# Side-chain substitutions in a minibinder against a GatB/YqeY domain

The target was a GatB/YqeY domain-containing protein from a Planctomycetota bacterium, and the design was an 83-residue minibinder.

Target sequence: MALKEKWDADLKQAMLAKNEVVRDTLRLLLSEIKKANLQDGKEITPELEMEVLQRAVKQRQQSIAEFEKAARADLVAKERRELDVLLGYMPKQMNEDEVRLAVKSLMAELGVSTKKDLGTVMKALMARHKGQVDGKLANKVLAELLA

Starting binder: GLEEIDDELEKLGEVSPRAQRRLRRMFYRHVASGKLDPEEVLKDIDEIAKDVKPDDFSDDDYAELRELVDEFRRLVLEYVRSQ

Predicted starting complex, target first:
Amino acid sequence: MALKEKWDADLKQAMLAKNEVVRDTLRLLLSEIKKANLQDGKEITPELEMEVLQRAVKQRQQSIAEFEKAARADLVAKERRELDVLLGYMPKQMNEDEVRLAVKSLMAELGVSTKKDLGTVMKALMARHKGQVDGKLANKVLAELLA
Amino acid sequence: GLEEIDDELEKLGEVSPRAQRRLRRMFYRHVASGKLDPEEVLKDIDEIAKDVKPDDFSDDDYAELRELVDEFRRLVLEYVRSQ
């Protein structure tokens, strides 16, 4: 099932269950993908769905950091609940060992080993493991494994 | 103060949850930075307000939203100038 279809179905269930956190989180998420489609002319694809979801996750993480610095624990808690809803749609995240194995496998598959190939391996890694790899972690691993 | 700003953000959320989230995040980013510069805060409010399109709302809701943004702006300036 496509992510947008799951978001639509889960929104309906949240409305029936009167789950305001899930309802509000999904309304905003669906609004973002609709804006990308209608205003920016982007086709709704699995890639766009993941991009919208990842952006929503990042925005909540940034807000949490800012609310923590402002000593607003109430706003942190509210934002955390929304973040947890969004994270539930993310594919299983790869840890460092898993990323390292995936990078080594791609280097062998592509026949590359040098830092000049970093962009090529990064692109392949992100394409094969859509949404599962943190960019900072991937850069760290690539810098360590590419000569 | 902050209570009045938070109350205004709650009213904003009843009309536009998207505007509420953007304004709240922007405002508390400035609070967290420790540098409450009126010009930078107003610039950020105006940029967010400009991104709110009238086509997304009924005429009455859009008018209400614009009034709420104006009151938020006033409350924020009052708070920033008191710091």
């Amino acid at each position: 099932m496509a992510l947008k279809e799951k978001w639509d179905a889960d929104l309906k269930q949240a409305m029936l269950a009167k789950n305001e956190v899930v309802r509000d989180t999904l309304r905003l998420l669906l609004s973002e993908i609709k804006k990308a489609n209608l205003q920016d002319g982007k086709e709704i694809t699995p890639e766009l769905e993941m991009e919208v979801l990842q952006r929503a996750v990042k925005q909540r993480q940034q807000s949490i950091a800012e609310f923590e610095k402002a000593a607003r624990a109430d706003l942190v808690a509210k934002e955390r609940r929304e973040l947890d809803v969004l994270l539930g749609y993310m594919p299983k995240q790869m840890n460092e060992d898993e990323v390292r194995l995936a990078v080594k496998s791609l280097m062998a598959e592509l026949g590359v080993s040098t830092k000049k190939d970093l962009g090529t391996v990064m692109k392949a890694l992100m394409a094969r493991h859509k949404g599962q790899v943190d960019g900072k972690l991937a850069n760290k691993v690539l810098a360590e494994l590419l000569a | 103060g902050l209570e009045e700003i938070d109350d205004e953000l709650e009213k904003l959320g009843e009309v536009s949850p998207r505007a509420q989230r953007r304004l709240r995040r922007m405002f508390y980013r400035h609070v967290a930075s420790g540098k409450l510069d009126p010009e930078e805060v107003l610039k950020d409010i105006d940029e967010i307000a400009k991104d709110v399109k009238p086509d997304d709302f009924s005429d009455d809701d859009y008018a209400e939203l614009r009034e709420l943004v104006d009151e938020f702006r006033r409350l924020v300036l009052e708070y920033v100038r008191s710091q």

The site was largely helical, with the target's nonpolar Leu28, Phe67, Ala70 and Leu75 set among charged residues. The binder approached it mainly through its second helix, which carried Arg18, Arg21, Arg24, Arg25, Tyr28, Arg29 and Ala32. All structures and binding changes were computed, not measured in the laboratory. Each mutant was built on the current lead, the best design up to that point, and compared with it.

## 1. Methionine in place of Arg24

Predicted binding with methionine in place of Arg24 was worse than that of the starting design. On the target, the arginine had packed against Phe67 and Leu75, close to the like charge of Lys78. Methionine removed that charge but held only Phe67. Elsewhere, binder Asp51 lost its salt bridge to target Lys35, while binder Asp56 gained a hydrogen bond to target Gln39. The lost packing may have outweighed any relief of repulsion.

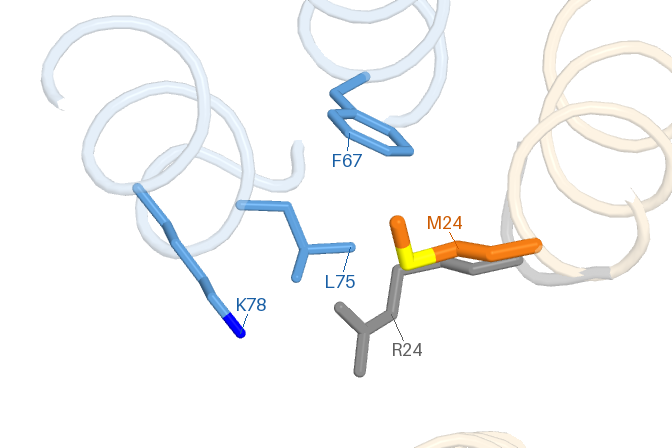
Methionine in place of Arg24 near target Phe67, Leu75 and Lys78, with the old side chain gray, the new one orange and target residues blue. In every panel, a dashed line is a polar contact in that particular model; the text follows the consensus of the predictions, so the two can differ.

## 2. Isoleucine in place of Leu2

Isoleucine in place of Leu2 probably left the binder holding the target more tightly in the model, and this mutant became the current lead. Leucine, in the first helix, had made no steady contact, and isoleucine only grazed target Arg72. So faint a contact hardly explained the gain.

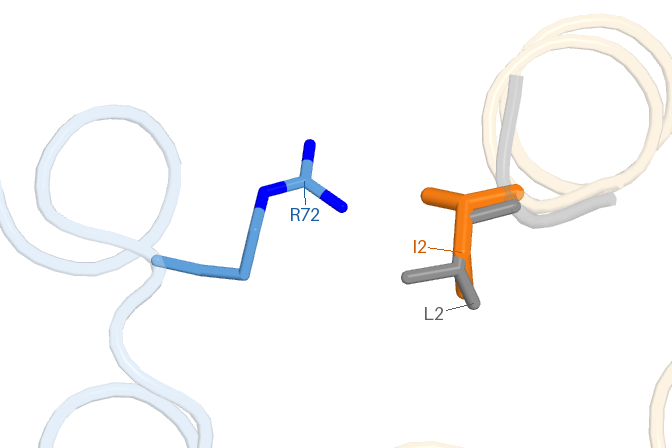
Isoleucine in place of Leu2, beside target Arg72.

## 3. Alanine in place of Ser33

In the model, alanine in place of Ser33 appeared to leave the binder no better or worse at binding. Neither side chain at this second-helix position engaged the target steadily, so the hydroxyl seemed dispensable.

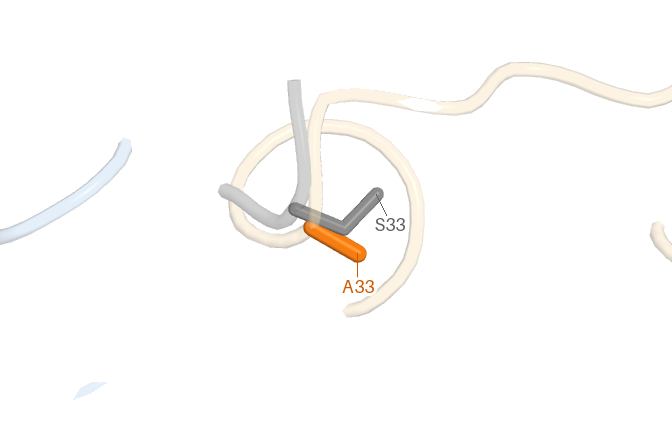
Alanine in place of Ser33, with no target residue close enough to draw.

## 4. Alanine in place of Ser82

The mutant with alanine in place of Ser82 was predicted to keep the affinity of the current lead. This fourth-helix position made no lasting target contact with either residue.

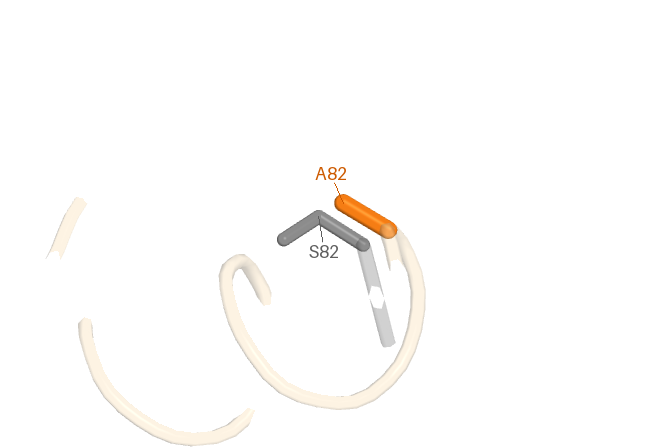
Alanine in place of Ser82, with no target residue nearby.

## 5. Alanine in place of Asp6

Engineered into the current lead, alanine in place of Asp6 greatly loosened predicted binding. The aspartate, in the first helix, had formed a salt bridge with target Arg72, which a methyl group cannot do. The mutant could not be placed reliably on the target, suggesting that this ion pair helped anchor the binder.

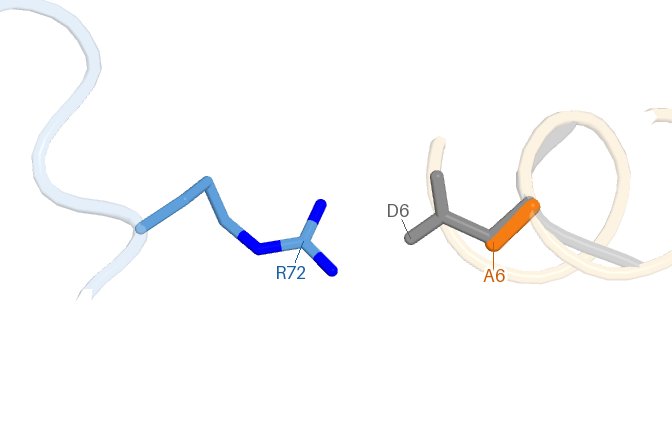
Alanine in place of Asp6 near target Arg72, with the mutant laid onto the earlier pose.

## 6. Asparagine in place of Arg25

With the current lead as the baseline, asparagine in place of Arg25 lowered computed affinity. The arginine had packed against target Gln62 and hydrogen-bonded to it, whereas asparagine bonded to target Ser63. Binder Arg24 also gained a salt bridge to target Glu79. These new bonds apparently did not make up for the reach and packing of the longer side chain.

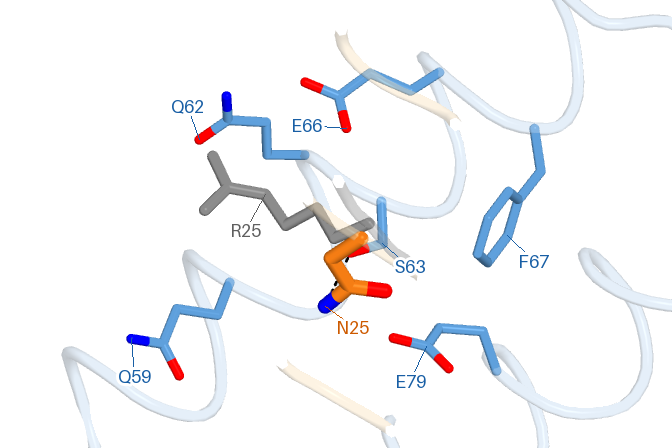
Asparagine in place of Arg25, among target residues including Gln62, Ser63 and Glu79.

## 7. Glutamate in place of Asp6 and Ala32

Predicted binding with glutamate in place of both Asp6 and Ala32 was far worse than that of the current lead, and no dependable pose emerged. Position 6 kept its charge but grew longer, which might have disturbed its pairing with target Arg72. Position 32 gained bulk and charge where alanine had rested on target Glu66 and Lys69. This mutant could not separate the two effects.

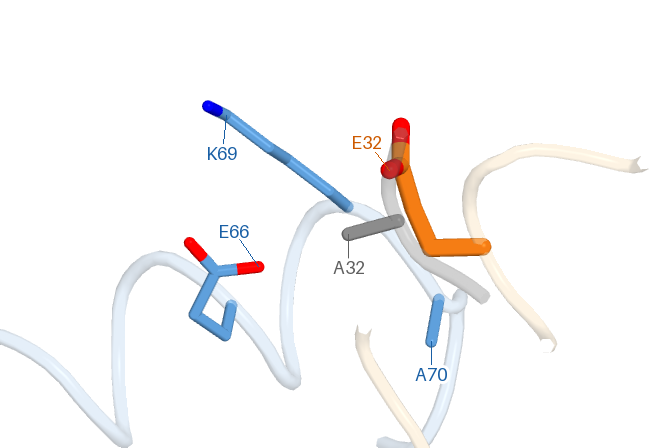
Glutamate in place of Ala32, near target Glu66, Lys69 and Ala70.

## 8. Asparagine in place of Arg25, glutamate in place of Ala32

Asparagine in place of Arg25, with glutamate in place of Ala32, probably left the binder much more weakly bound in the model. Its position on the target was too uncertain for contacts to be read. The asparagine alone had done less harm, which cast suspicion on the glutamate.

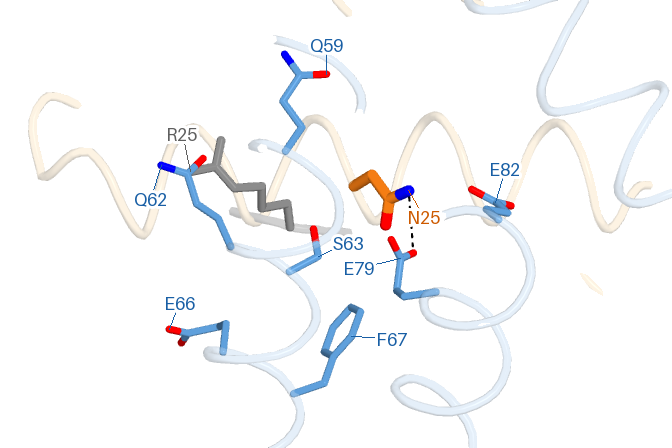
Asparagine in place of Arg25, with target residues including Gln59, Gln62, Ser63 and Glu66.

## 9. Leucine in place of Asp56

In the model, leucine in place of Asp56 appeared neither to help nor to hinder binding. The aspartate, in a loop, had only brushed target Gln39, and leucine found no steady partner, so little was exchanged.

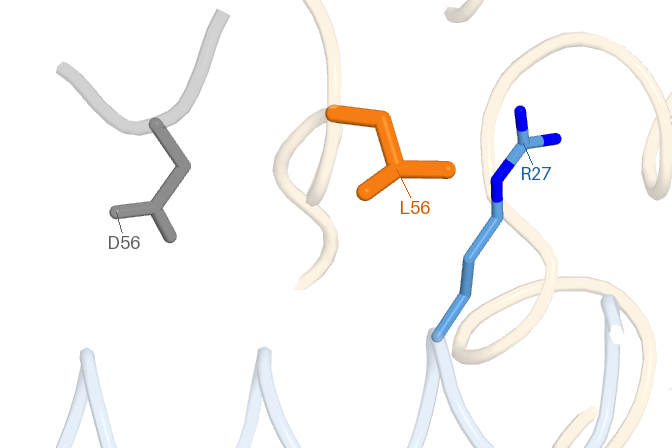
Leucine in place of Asp56 near target Arg27, with the old binder laid onto the new pose.

## 10. Glutamate in place of Arg24

The mutant with glutamate in place of Arg24 was predicted to lose much of its affinity, and it had no well-defined pose. In the current lead, the arginine packed on target Phe67 near Lys78, so reversing its charge might have looked attractive. However, glutamate offers less surface for packing, and the target's acidic Glu79 was also in the vicinity. Either could have contributed.

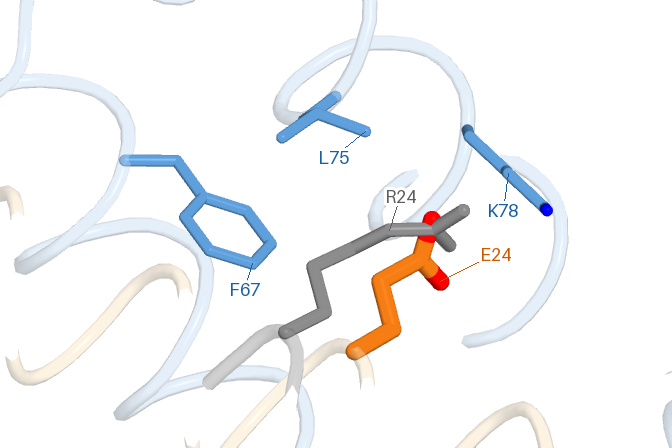
Glutamate in place of Arg24, near target Phe67, Leu75 and Lys78.

## 11. Tyrosine in place of Arg21

Introduced into the current lead, tyrosine in place of Arg21 preserved predicted binding. On the target, the arginine had packed on Leu28 and Arg60 and formed salt bridges with Glu79 and Glu82. Tyrosine kept the packing and hydrogen-bonded to Glu79, while binder Arg25 picked up target Gln59 and Ser63. These contacts, with relief of the repulsion from Arg60, may have balanced the lost salt bridges.

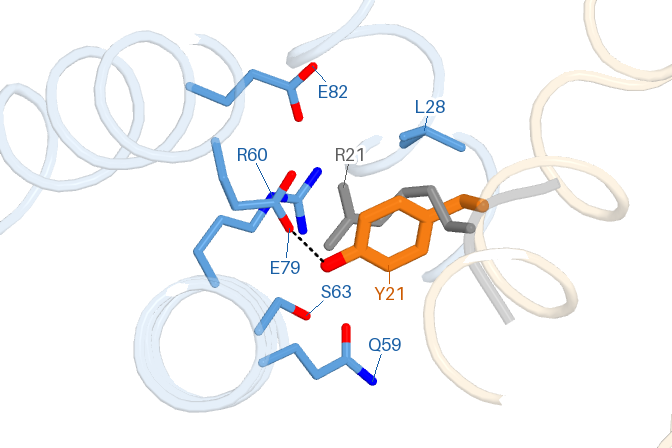
Tyrosine in place of Arg21, among target residues including Leu28, Arg60, Glu79 and Glu82.

## 12. Glutamate in place of Ala32

Relative to the current lead, glutamate in place of Ala32 sharply lowered computed affinity and left the pose unresolved. This substitution was therefore enough to account for mutants 7 and 8, leaving the effect of glutamate at position 6 unknown. Alanine had fitted against target Glu66 and Lys69, and a larger, acidic side chain plausibly crowded that surface or repelled Glu66.

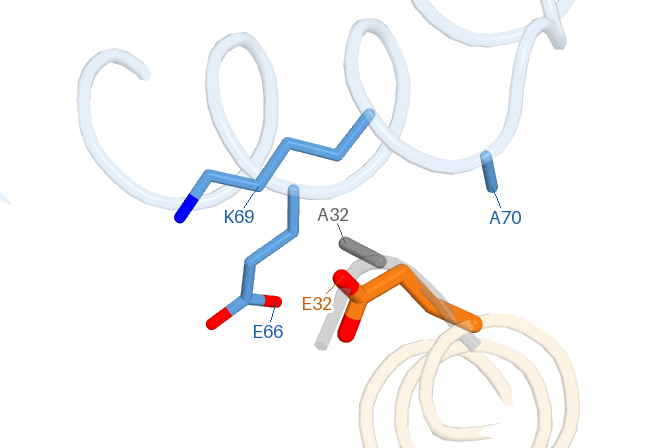
Glutamate in place of Ala32, facing target Glu66, Lys69 and Ala70.

## 13. Lysine in place of Arg21, tyrosine in place of Arg24

Modelled binding with lysine in place of Arg21 and tyrosine in place of Arg24 fell far below that of the current lead, and no reliable complex was obtained. Lysine kept the charge facing target Glu79 and Glu82 but lacked arginine's broad, flat tip, while tyrosine brought a rigid ring toward target Phe67. Neither was tested alone, so the loss could not be assigned.

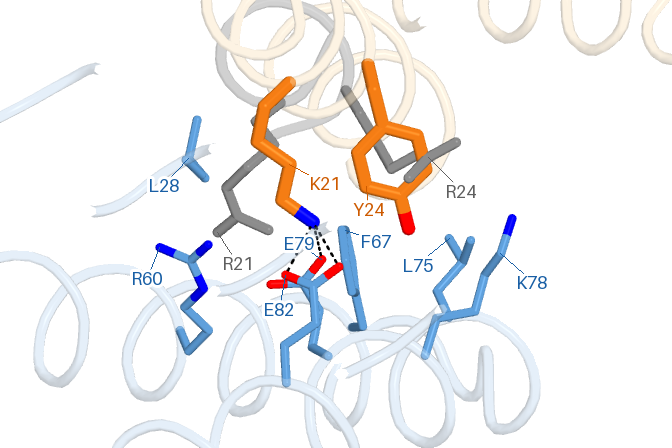
Lysine in place of Arg21 and tyrosine in place of Arg24, with target residues including Leu28, Phe67, Glu79 and Glu82.

## 14. Methionine in place of Arg24, glutamate in place of Asp56

Methionine in place of Arg24, with glutamate in place of Asp56, probably left the binder less tightly bound in the model. Methionine kept the packing on target Phe67, and glutamate turned a faint touch on target Gln39 into a hydrogen bond. The contacts did not explain the loss, but it echoed mutant 1 and suggested that nonpolar packing alone could not replace Arg24.

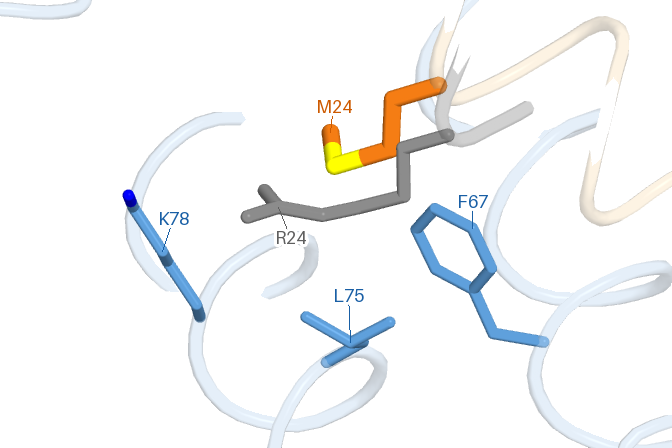
Methionine in place of Arg24, near target Phe67, Leu75 and Lys78.

## 15. Glutamine in place of Arg25

In the model, glutamine in place of Arg25 appeared to leave binding unchanged. The hydrogen bond and packing with target Gln62 gave way to light touches on Gln59, Gln62, Ser63 and Glu66, and binder Arg21 lost its packing on target Leu28. Since the shorter asparagine had fared worse, length may have mattered more here than charge.

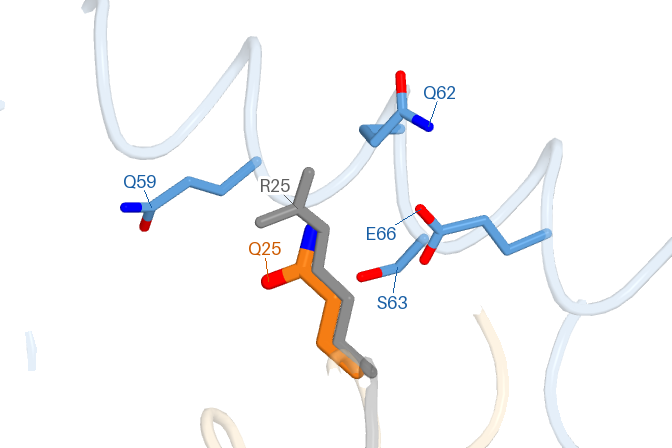
Glutamine in place of Arg25, near target Gln59, Gln62, Ser63 and Glu66.

## 16. Leucine in place of Pro17

The mutant with leucine in place of Pro17 was predicted to gain affinity, and it became the current lead. Proline, early in the second helix, had packed only on target Leu28. Leucine extended that packing to target Asp24 and Arg27, and binder Ala32 gained contact with target Ala70. The longer nonpolar side chain probably covered this patch more fully, including the aliphatic parts of its charged residues.

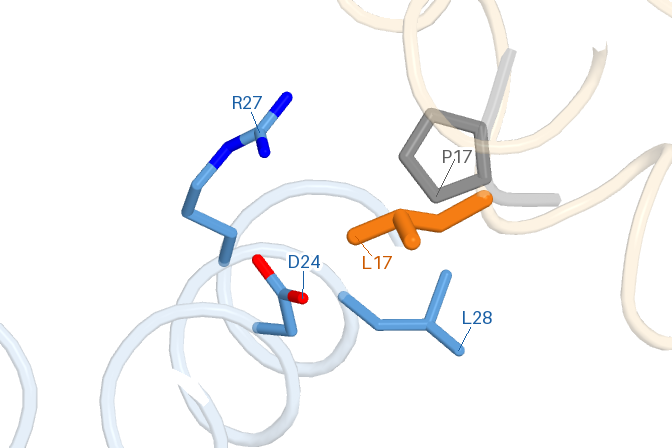
Leucine in place of Pro17, against target Asp24, Arg27 and Leu28.

## 17. Aspartate in place of Ser16

Built into the current lead, aspartate in place of Ser16 maintained predicted binding. Neither residue at this loop position held the target steadily. A salt bridge appeared between binder Glu10 and target Lys78, without evident benefit.

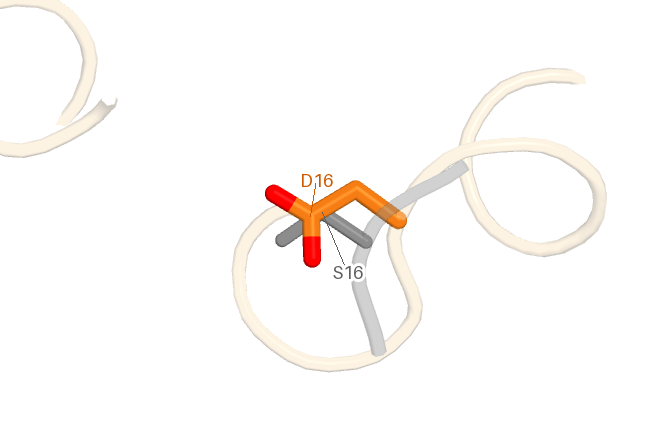
Aspartate in place of Ser16, with no target residue within drawing range.

## 18. Glutamate in place of Arg18, glycine in place of Ala32

Against the current lead, glutamate in place of Arg18 with glycine in place of Ala32 raised computed affinity, and both were carried forward. Arg18 had hydrogen-bonded to target Ser31 and formed a salt bridge with target Glu32, whereas glutamate merely skimmed target Leu28 and Lys35. Glycine reduced the packing on target Lys69 and Ala70 to a light touch, and binder Glu10 paired with target Lys78.

Both positions thus lost direct contact, and the Glu10 bridge had brought no gain in mutant 17. A better charge match with Lys35 or a closer approach of the helix was conceivable, but neither substitution could be credited alone.

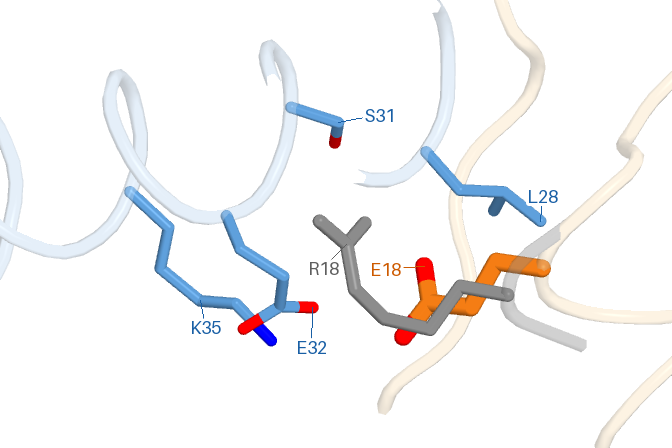
Glutamate in place of Arg18, near target Leu28, Ser31, Glu32 and Lys35.

## 19. Arginine in place of His30

Predicted binding with arginine in place of His30 was on par with that of the current lead, which was retained. Although in the second helix, neither side chain found a steady partner on the target.

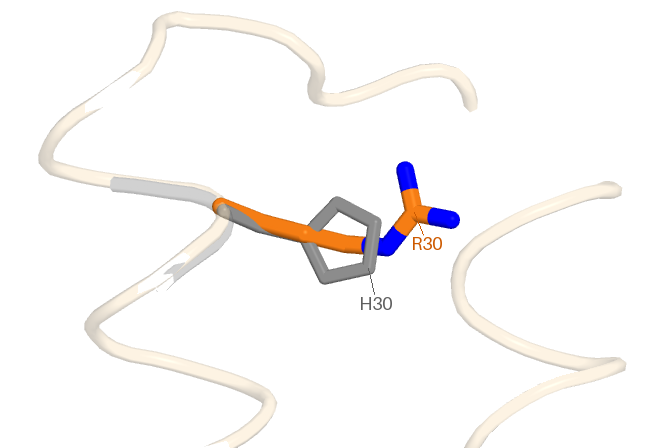
Arginine in place of His30, with no target residue near enough to show.

## The final design and what the target favored

The best design was mutant 18, carrying Ile2, Leu17, Glu18 and Gly32. It was predicted to bind far better than the starting design, with a confidently modelled interface.

Final binder: GIEEIDDELEKLGEVSLEAQRRLRRMFYRHVGSGKLDPEEVLKDIDEIAKDVKPDDFSDDDYAELRELVDEFRRLVLEYVRSQ

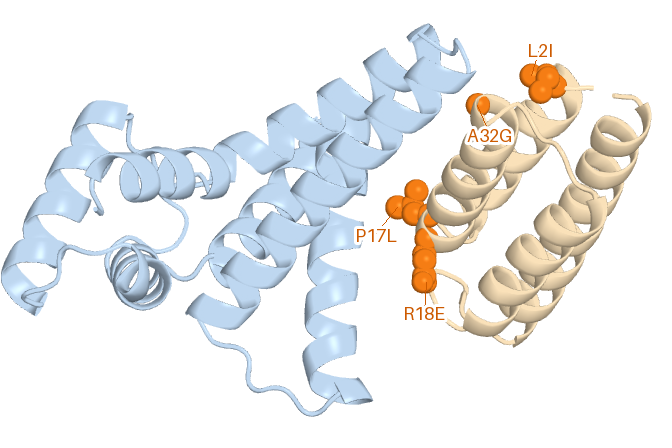
The final complex, with the target pale blue, the binder pale orange and the side chains that differ from the start as orange spheres.

The predictions favored a helix laid along the target's nonpolar patches and flanked by ion pairs. Binder Leu17 covered target Asp24, Arg27 and Leu28, and was preferred to proline. Position 21 accepted arginine or tyrosine, both able to pack on target Leu28 and Arg60 while offering a polar tip to Glu79. Position 24, over target Phe67 and Leu75, did best as arginine, and position 25 suited a long polar residue, arginine or glutamine. In the first helix, Asp6 supplied an apparently important salt bridge to target Arg72, and Glu10 paired with target Lys78.

Binder Tyr28 packed on target Phe67, Ala70, Arg72 and Leu75 and hydrogen-bonded to Arg72, while binder Arg29 and Val31 rested on target Glu66 and Ala70, respectively. These positions were never varied, so their importance was inferred from contacts alone.

The predictions also favored isoleucine at position 2 and a small residue at position 32, with glycine tested only alongside Glu18. They argued against alanine at position 6, methionine or glutamate at 24, asparagine at 25, glutamate at 32, and the combination of Lys21 with Tyr24.